Side-chain swaps in a nanobody against a Streptomyces ANTAR domain protein

The starting design was a 122-residue nanobody (VHH) modelled against a largely helical site on an ANTAR domain-containing protein from Streptomyces. Every structure and effect on binding described here came from computation, not experiment. Residues are numbered sequentially along each chain, not by an antibody scheme.

Target: MEVGQLKHALASHEVVDQAIGVIVATGHMSPGESFDVLREVSMHTNIKLRHVAELVIEWGRTGNLCADVRHELDRRLAQRRAQGAASQPA

Starting nanobody: QVQLVESGGGLVQAGGSLRLSCAASGSTSSIAIMGWYRQAPGKQRELVAVITSDGDTNYADSVEGRSTISSDNAKNTVYLQLSSLKPEDTAVYYCNAAVPGRGPSFGFIDYWGQGTQVTVSS

Predicted complex (target, then binder):
């Protein structure tokens, strides 16, 4: 494995890890659950995981997220709250 | 804004059944979760049942096997069917709706109804 291939693999992991951080902060869930949310959003939207991660990072920065991805993210967060994995109402 | 109106509470004998209804109005298309909570005198409000817009449900252990939460096709009304009622089920039952916050938020905005009294006599 050349250094260039290793750098690309590390950069891909960094983007997904950054997106996990956004979901942890907004959804109050574990990193593992946050990854599952990203993966499920990717699966249901047919958007590649790395690109979903980029969109979530931008959402964290700007508050903007396209409707399809936002709706799917909301659905995944709602599912987690319903199962008791996310914050409860005050 | 979302408004919630509960109905169907009342006095019922132990072992009986009751169906609670919650009608949502206002900006209802954004509701992600609806649910029922209850508060008995001197106790904290506790979860009874929830349903997501996708139809996923969850129940508190105390009512599992004796309760069913459901919604209509429009998802503007949710129902809680309670059976095999016990005196311990006596409480004010509140409908809840959770709407995703705008922008990057840490959760949902919660809306509550005024509550409906359920009283289970021996």
């Amino acid at each position: 494995m050349e250094v260039g291939q290793l750098k690309h693999a590390l950069a891909s992991h960094e983007v997904v890890d950054q997106a996990i951080g956004v979901i942890v902060a907004t959804g109050h869930m574990s990193p593992g659950e946050s990854f599952d949310v990203l993966r499920e959003v990717s699966m249901h939207t047919n958007i590649k995981l790395r690109h979903v991660a980029e969109l979530v990072i931008e959402w964290g920065r700007t508050g903007n997220l396209c409707a399809d991805v936002r709706h799917e993210l909301d659905r995944r967060l709602a599912q987690r709250r319903a199962q008791g994995a996310a914050s409860q109402p005050a | 804004q979302v408004q919630l109106v509960e109905s169907g509470g009342g006095l019922v004998q132990a072992g009986g059944s009751l169906r609670l209804s919650c009608a949502a109005s206002g900006s209802t298309s954004s509701i992600a979760i609806m649910g029922w909570y209850r508060q008995a005198p001197g106790k904290q409000r506790e979860l009874v049942a929830v349903i997501t817009s996708d139809g996923d449900t969850n129940y508190a252990d105390s009512v599992e096997g004796r309760s069913t939460i459901s919604s209509d096709n429009a998802k503007n009304t949710v129902y809680l069917q309670l059976s095999s009622l016990k005196p311990e089920d006596t409480a004010v039952y509140y409908c809840n709706a959770a709407v995703p916050g705008r922008g990057p938020s840490f959760g949902f905005i919660d809306y509550w109804g005024q509550g409906t009294q359920v009283t289970v006599s021996s």

The nanobody's CDR3 lay across the target's Thr26, Trp59 and Arg70 and reached its Arg81. CDR1 and CDR2 met the target helix carrying Arg75 to Ala82, while framework residues Tyr37 and Trp112 rested against the target's Pro89. Each variant was made from the best design so far, called the parent, and compared with it.

G103L replaced a CDR3 glycine whose backbone hydrogen-bonded to the target's Trp59 and Arg70. For this binder, the swap was predicted to be binding-neutral, and the parent stayed. Leucine lay against the target's Trp59, Gly63 and Arg70 without those bonds, so added packing may have offset lost hydrogen bonding.

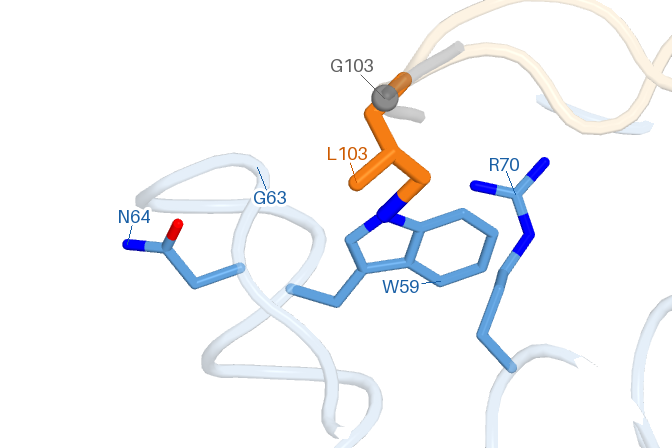
G103L beside the target's Trp59, Gly63, Asn64 and Arg70, with the old side chain gray, the new one orange and target residues blue. The close-ups each come from a single predicted structure, whose polar contacts are dashed; the text follows the consensus of the predictions, so the two can differ.

I33Y+P104G changed CDR1's Ile33, which touched the target's Ala78 and Arg81, and CDR3's Pro104, which touched its Trp59, Gly60 and Gly63. In this model, the pair appeared to leave the binder far worse at binding, and it was dropped. The nanobody could not be placed reliably. Tyrosine may have crowded the helix, or glycine may have loosened the loop.

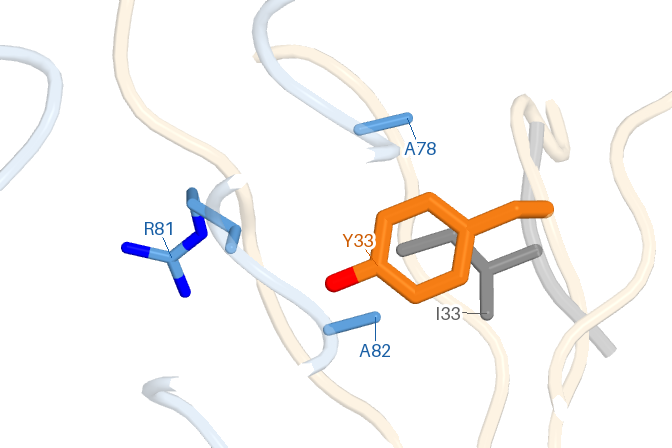
I33Y near the target's Ala78, Arg81 and Ala82.

N58D altered a CDR2 asparagine that leaned on the target's Ala82 and hydrogen-bonded to its backbone. In silico, affinity was expected to stay about the same, so the swap was not kept. Aspartate bonded to the target's Gln79 and Gln83 instead. The pose shifted, gaining some contacts but losing the bond from the binder's Asn96 to the target's Arg81, apparently an even trade.

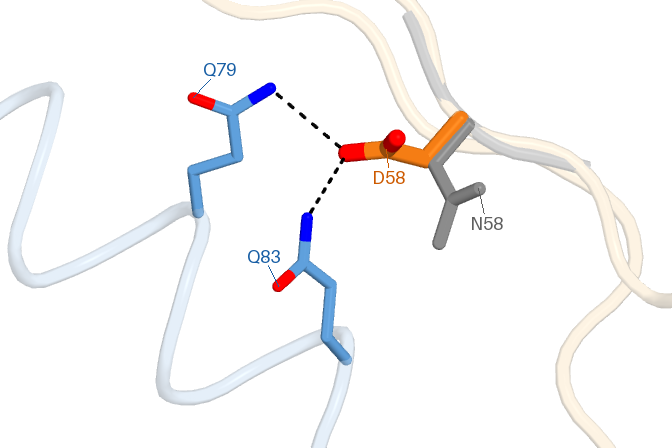
N58D with the target's Gln79 and Gln83, the old binder overlaid on the new pose.

A32L+P104K changed CDR1's Ala32, which only grazed the target's Ala78, and Pro104, which sat against the target's Trp59, Gly60 and Gly63. For this binder, the pair was predicted to help binding, and it became the parent. Leu32 reached the target's Asp74, Arg75 and Ala78. Lys104 hydrogen-bonded to the backbone of the target's Arg61 and touched its Thr62 and Gly63. Both longer side chains plausibly covered more of the surface, though neither was tried alone.

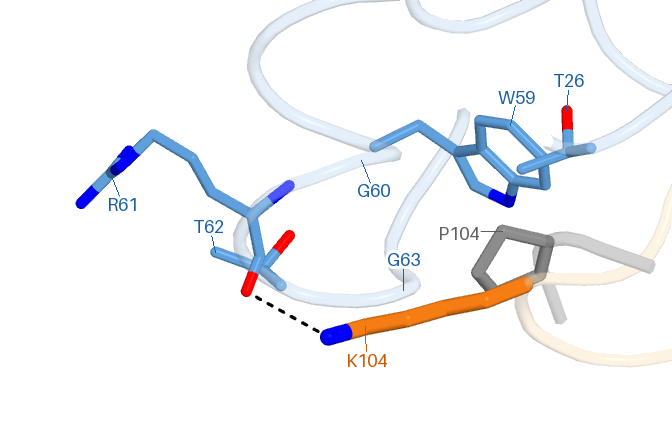
P104K near the target's Thr26 and Trp59 through Gly63.

L32R+K104G revisited both positions, replacing the leucine on the target's Asp74, Arg75 and Ala78 and the lysine bonded to its Arg61. In this model, the binder appeared far worse at binding, and the parent stood. No dependable pose emerged. Arginine might have been repelled by the target's Arg75, but this variant also shared Gly104 with I33Y+P104G, making loop flexibility a suspect.

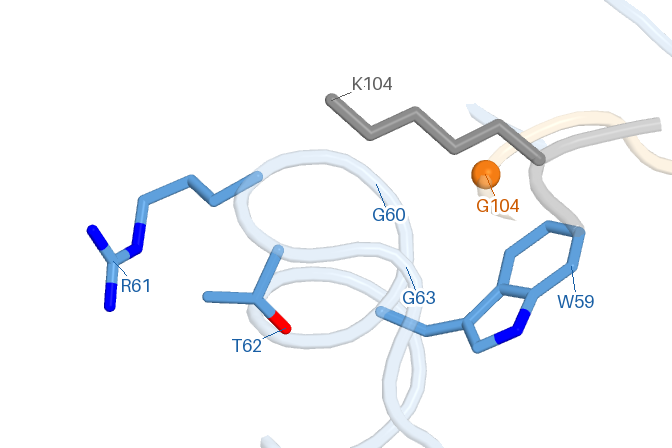
K104G beside the target's Trp59 through Gly63.

F106L+D110L changed two CDR3 residues. In the parent, Phe106 nestled among the target's Ile23, Thr26, Gly27, Trp59, Leu73 and Leu77, while Asp110 formed a salt bridge with its Arg81 and touched its Pro89. In silico, the pair was expected to lower affinity sharply, and it was discarded. The binder's position became uncertain. Leucine could not have maintained the salt bridge, although either swap might have contributed.

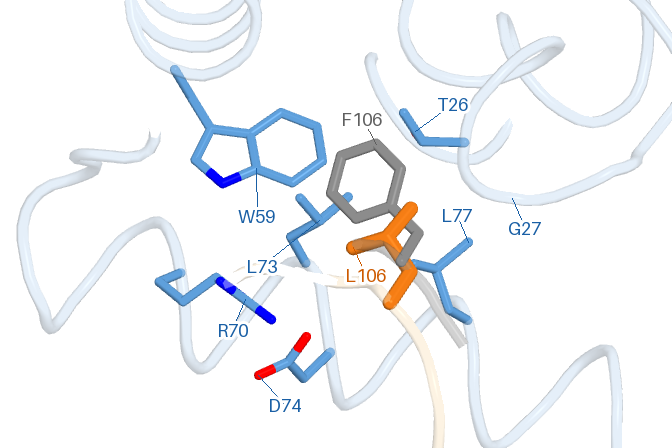
F106L among the target's Thr26, Gly27, Trp59, Arg70, Leu73, Asp74 and Leu77.

F106L was then tried alone, replacing the ring in that largely hydrophobic pocket. For this binder, it was predicted to help binding, and it was carried forward. Leu106 kept most of the packing and made a backbone-to-backbone hydrogen bond with the target's Thr26. The smaller side chain may have let the loop seat better. This also pointed to D110L as the source of the preceding loss.

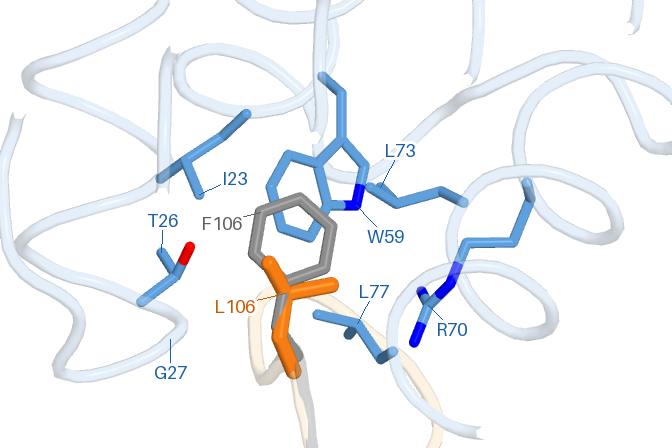
F106L among the target's Ile23, Thr26, Gly27, Trp59, Arg70, Leu73 and Leu77.

G101R added a long side chain to a CDR3 glycine whose backbone bonded to the target's Arg70. In this model, the swap appeared to leave the binder better at binding, and it joined the parent. The backbone bond remained, but the arginine side chain found no target partner, and nearby packing shifted only a little. The contacts did not explain the gain, though a less flexible loop was one possibility.

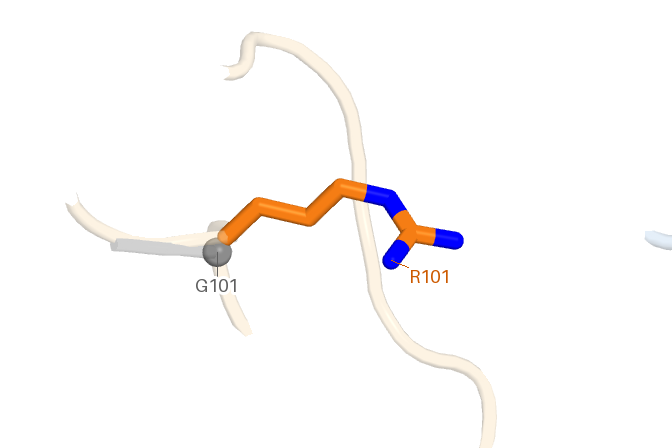
G101R, with no target residue close enough to be drawn.

G103A+G107S replaced two CDR3 glycines, the first bonded to the target's Trp59 and Arg70, the second by now just brushing its Leu77. In silico, the pair was expected to reduce affinity greatly, and it was not kept. The complex had no trustworthy arrangement. Losing both glycines may have strained the loop, but an earlier parent had tolerated leucine at 103, so the cause was unclear.

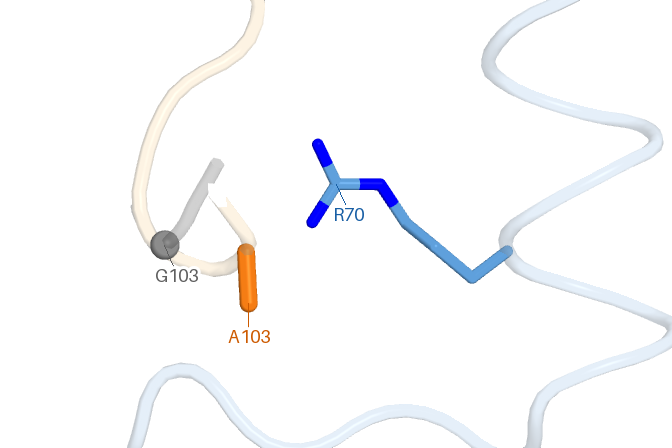
G103A near the target's Arg70.

D56N removed the charge from a CDR2 aspartate resting on the target's Gln79. For this binder, the swap was predicted to be binding-neutral, leaving the parent unchanged. Asparagine kept the contact and added a hydrogen bond to the same glutamine. Such a bond may be worth little where water competes for both partners.

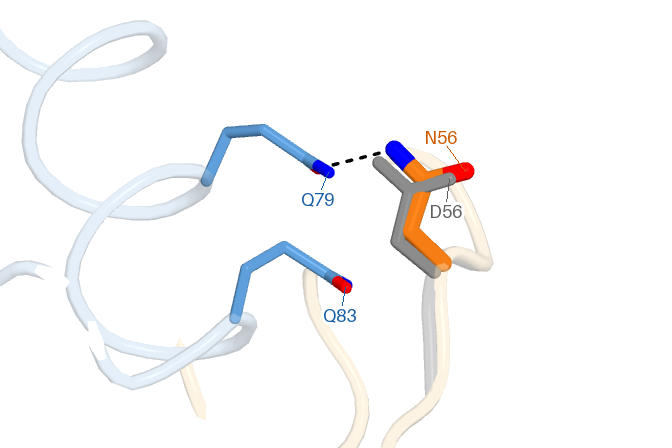
D56N beside the target's Gln79 and Gln83.

D56G removed that aspartate's side chain from the target's Gln79 altogether. In this model, the binder appeared no better or worse at binding, and Asp56 stayed. Glycine made no lasting contact with the target. Together with D56N, this suggested that the position contributed little.

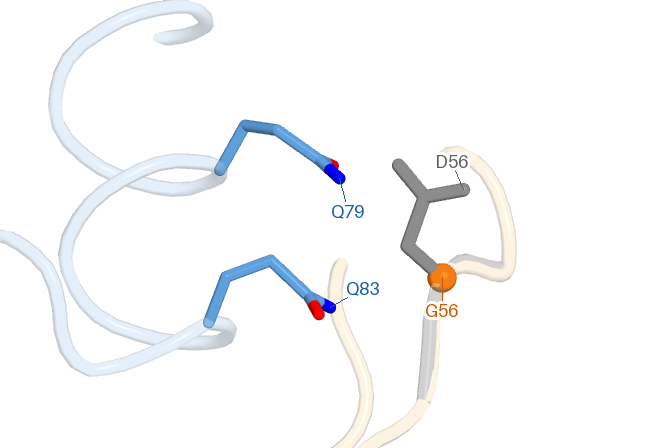
D56G beside the target's Gln79 and Gln83.

R102V replaced a CDR3 arginine that only skimmed the target's Arg70. In silico, it was not expected to alter affinity, and it was set aside. Valine made equally faint contact, so this side chain probably mattered little. A hydrogen bond from the binder's framework Arg45 to the backbone of the target's Ala90 disappeared without evident cost.

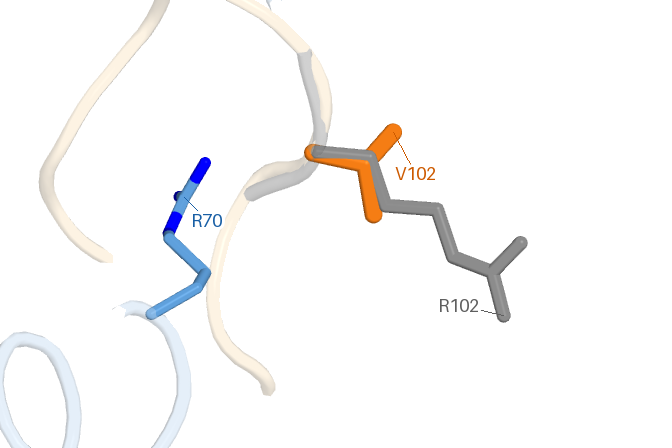
R102V near the target's Arg70.

S105M enlarged a CDR3 serine whose backbone hydrogen-bonded to the target's Arg70. For this binder, the predicted effect was neutral, and the parent was retained. Methionine kept the bond and added nothing, consistent with a position that worked through its main chain.

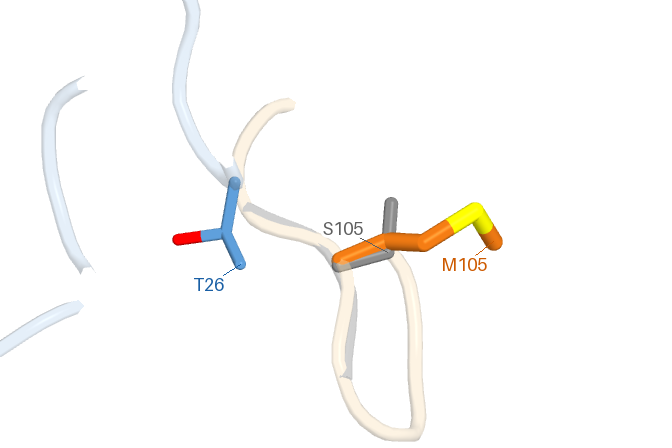
S105M near the target's Thr26.

D110I replaced the aspartate that paired with the target's Arg81 and touched its Pro89. In this model, the swap appeared to leave the binder far worse at binding, and it was rejected. The nanobody no longer settled into a credible pose. As with leucine here, a hydrophobic side chain could not balance the arginine's charge, which suggested that the salt bridge anchored the interface.

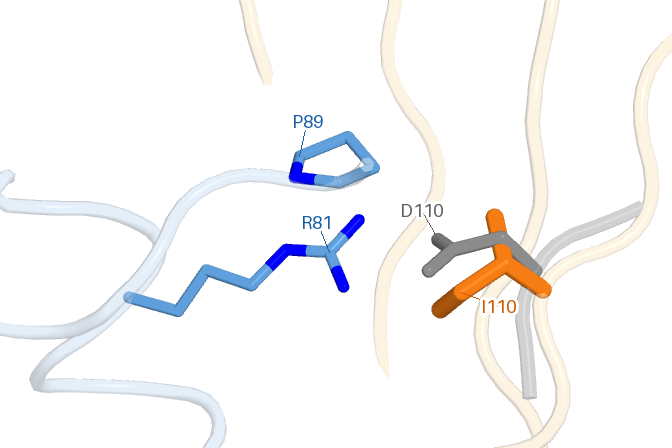
D110I with the target's Arg81 and Pro89, the variant overlaid on the parent's pose.

T52N changed a CDR2 threonine in marginal contact with the target's Ala78, Gln79 and Ala82. In silico, affinity was expected to hold level, and Thr52 remained. Asparagine settled against the target's Ala82, and the binder's Leu32 regained contact with the target's Arg75, but these additions were apparently too small to matter.

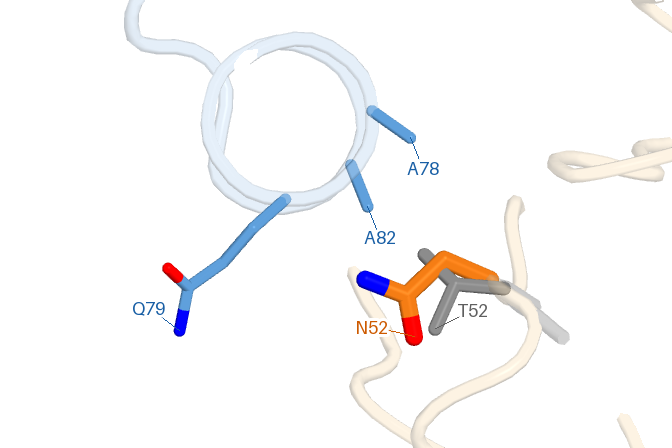
T52N near the target's Ala78, Gln79 and Ala82.

S105V+F108D changed the serine bonded to the target's Arg70 and a CDR3 phenylalanine lying on its Leu77 and Ala78. For this binder, the pair was predicted to hinder binding severely, and it was dropped. Val105 kept the backbone bond. Asp108 formed a salt bridge with the target's Arg81 but gave up the hydrophobic packing, and the binder's Asp54 lost its bridge to the target's Arg76. Since position 105 had accepted methionine, losing the ring seemed the likelier cause, though branched valine was not tested alone.

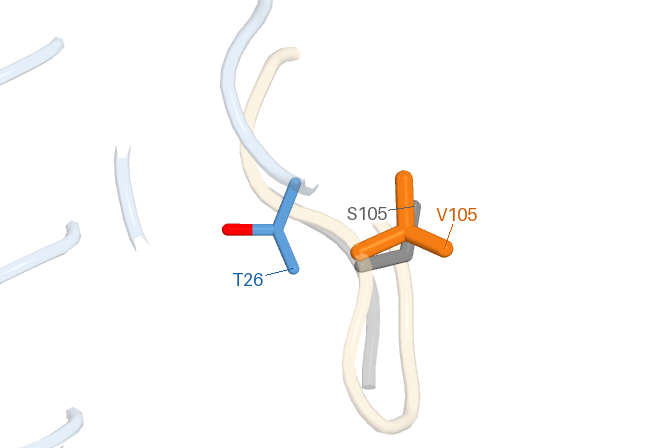
S105V near the target's Thr26.

R102Q+G107R changed two residues that lightly touched the target, at its Arg70 and Leu77 respectively. In this model, binding appeared no better or worse, and the parent stood. Gln102 had no steady contact. Arg107 reached the target's Gly27 and His28 while the binder's Leu106 lost touch with that glycine, perhaps an even exchange. Position 107 evidently could take a side chain, so the G103A+G107S result remained unexplained.

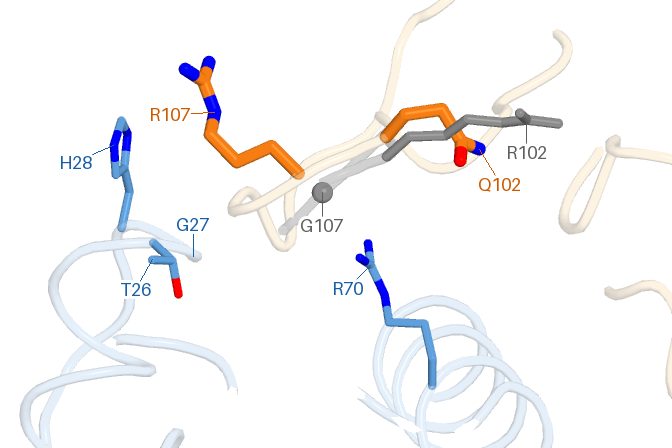
G107R and R102Q with the target's Thr26, Gly27, His28 and Arg70.

I33V+L106S shortened Ile33, which touched the target's Ala78 and Arg81, and Leu106, which filled the pocket by its Trp59. In silico, the pair was expected to lower affinity steeply, and it was discarded. Val33 reached only the target's Ala78. Ser106 added hydrogen bonds to the target's Thr26 and Gly27 but lost its Ile23, Trp59, Leu73 and Leu77. Polar bonds probably could not repay an emptied hydrophobic pocket, although the valine may have shared the blame.

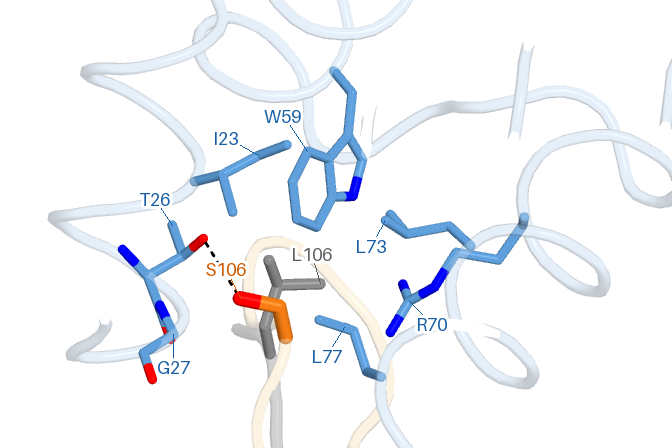
L106S among the target's Ile23, Thr26, Gly27, Trp59, Arg70, Leu73 and Leu77.

N58M replaced the asparagine bonded to the backbone of the target's Ala82. For this binder, the swap was predicted to hinder binding, and Asn58 stayed. Methionine touched the target's Ala82 and Gln83 without hydrogen bonding, and the binder's Tyr37, Arg45 and Asp110 lost contacts with the target's Pro89 and Ala90. Since aspartate had been tolerated, the position seemed to prefer a short polar side chain.

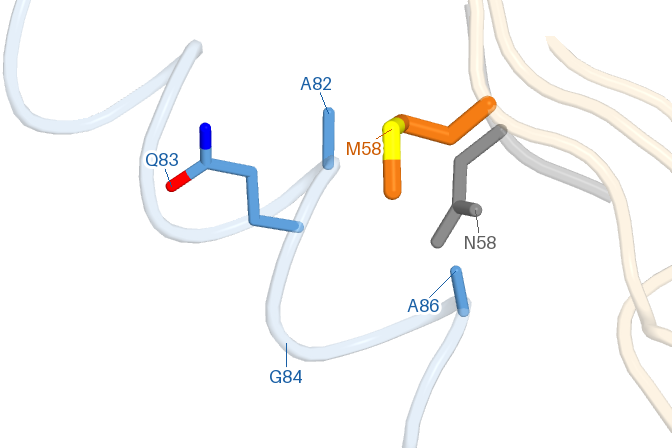
N58M near the target's Ala82, Gln83, Gly84 and Ala86.

The best design overall carried A32L+G101R+P104K+F106L. It was predicted to bind far better than the start, with a confidently modelled interface.

Final nanobody: QVQLVESGGGLVQAGGSLRLSCAASGSTSSILIMGWYRQAPGKQRELVAVITSDGDTNYADSVEGRSTISSDNAKNTVYLQLSSLKPEDTAVYYCNAAVPRRGKSLGFIDYWGQGTQVTVSS

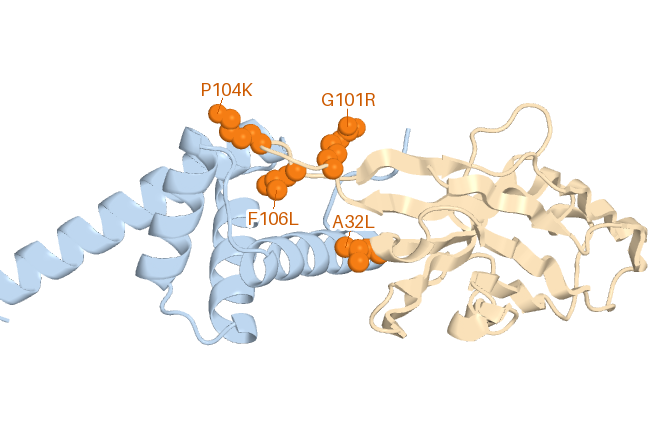
The final complex, with the target pale blue, the binder pale orange and side chains that differ from the start as orange spheres.

The predictions favored a hydrophobic side chain at binder position 106, leucine over phenylalanine, in the pocket lined by the target's Ile23, Trp59, Leu73 and Leu77. They also favored Asp110 opposite the target's Arg81 and a short hydrogen-bonding residue at 58. Arginine beat glycine at 101, and Leu32 with Lys104 helped as a pair. Paired swaps suggested keeping Ile33 and Phe108 against the helix around the target's Ala78. The best model also retained CDR3's backbone bonds to the target's Thr26, Trp59 and Arg70, and Asp54's salt bridges to its Arg75 and Arg76.

Binder positions 52, 56, 102 and 105 looked tolerant but offered no predicted gain. The models argued against hydrophobic residues at 110 and methionine at 58. With less certainty, because these swaps came in pairs, they also disfavored glycine at 104, removing the glycines at 103 and 107 together, and trading hydrophobic packing at 106 or 108 for polar bonds.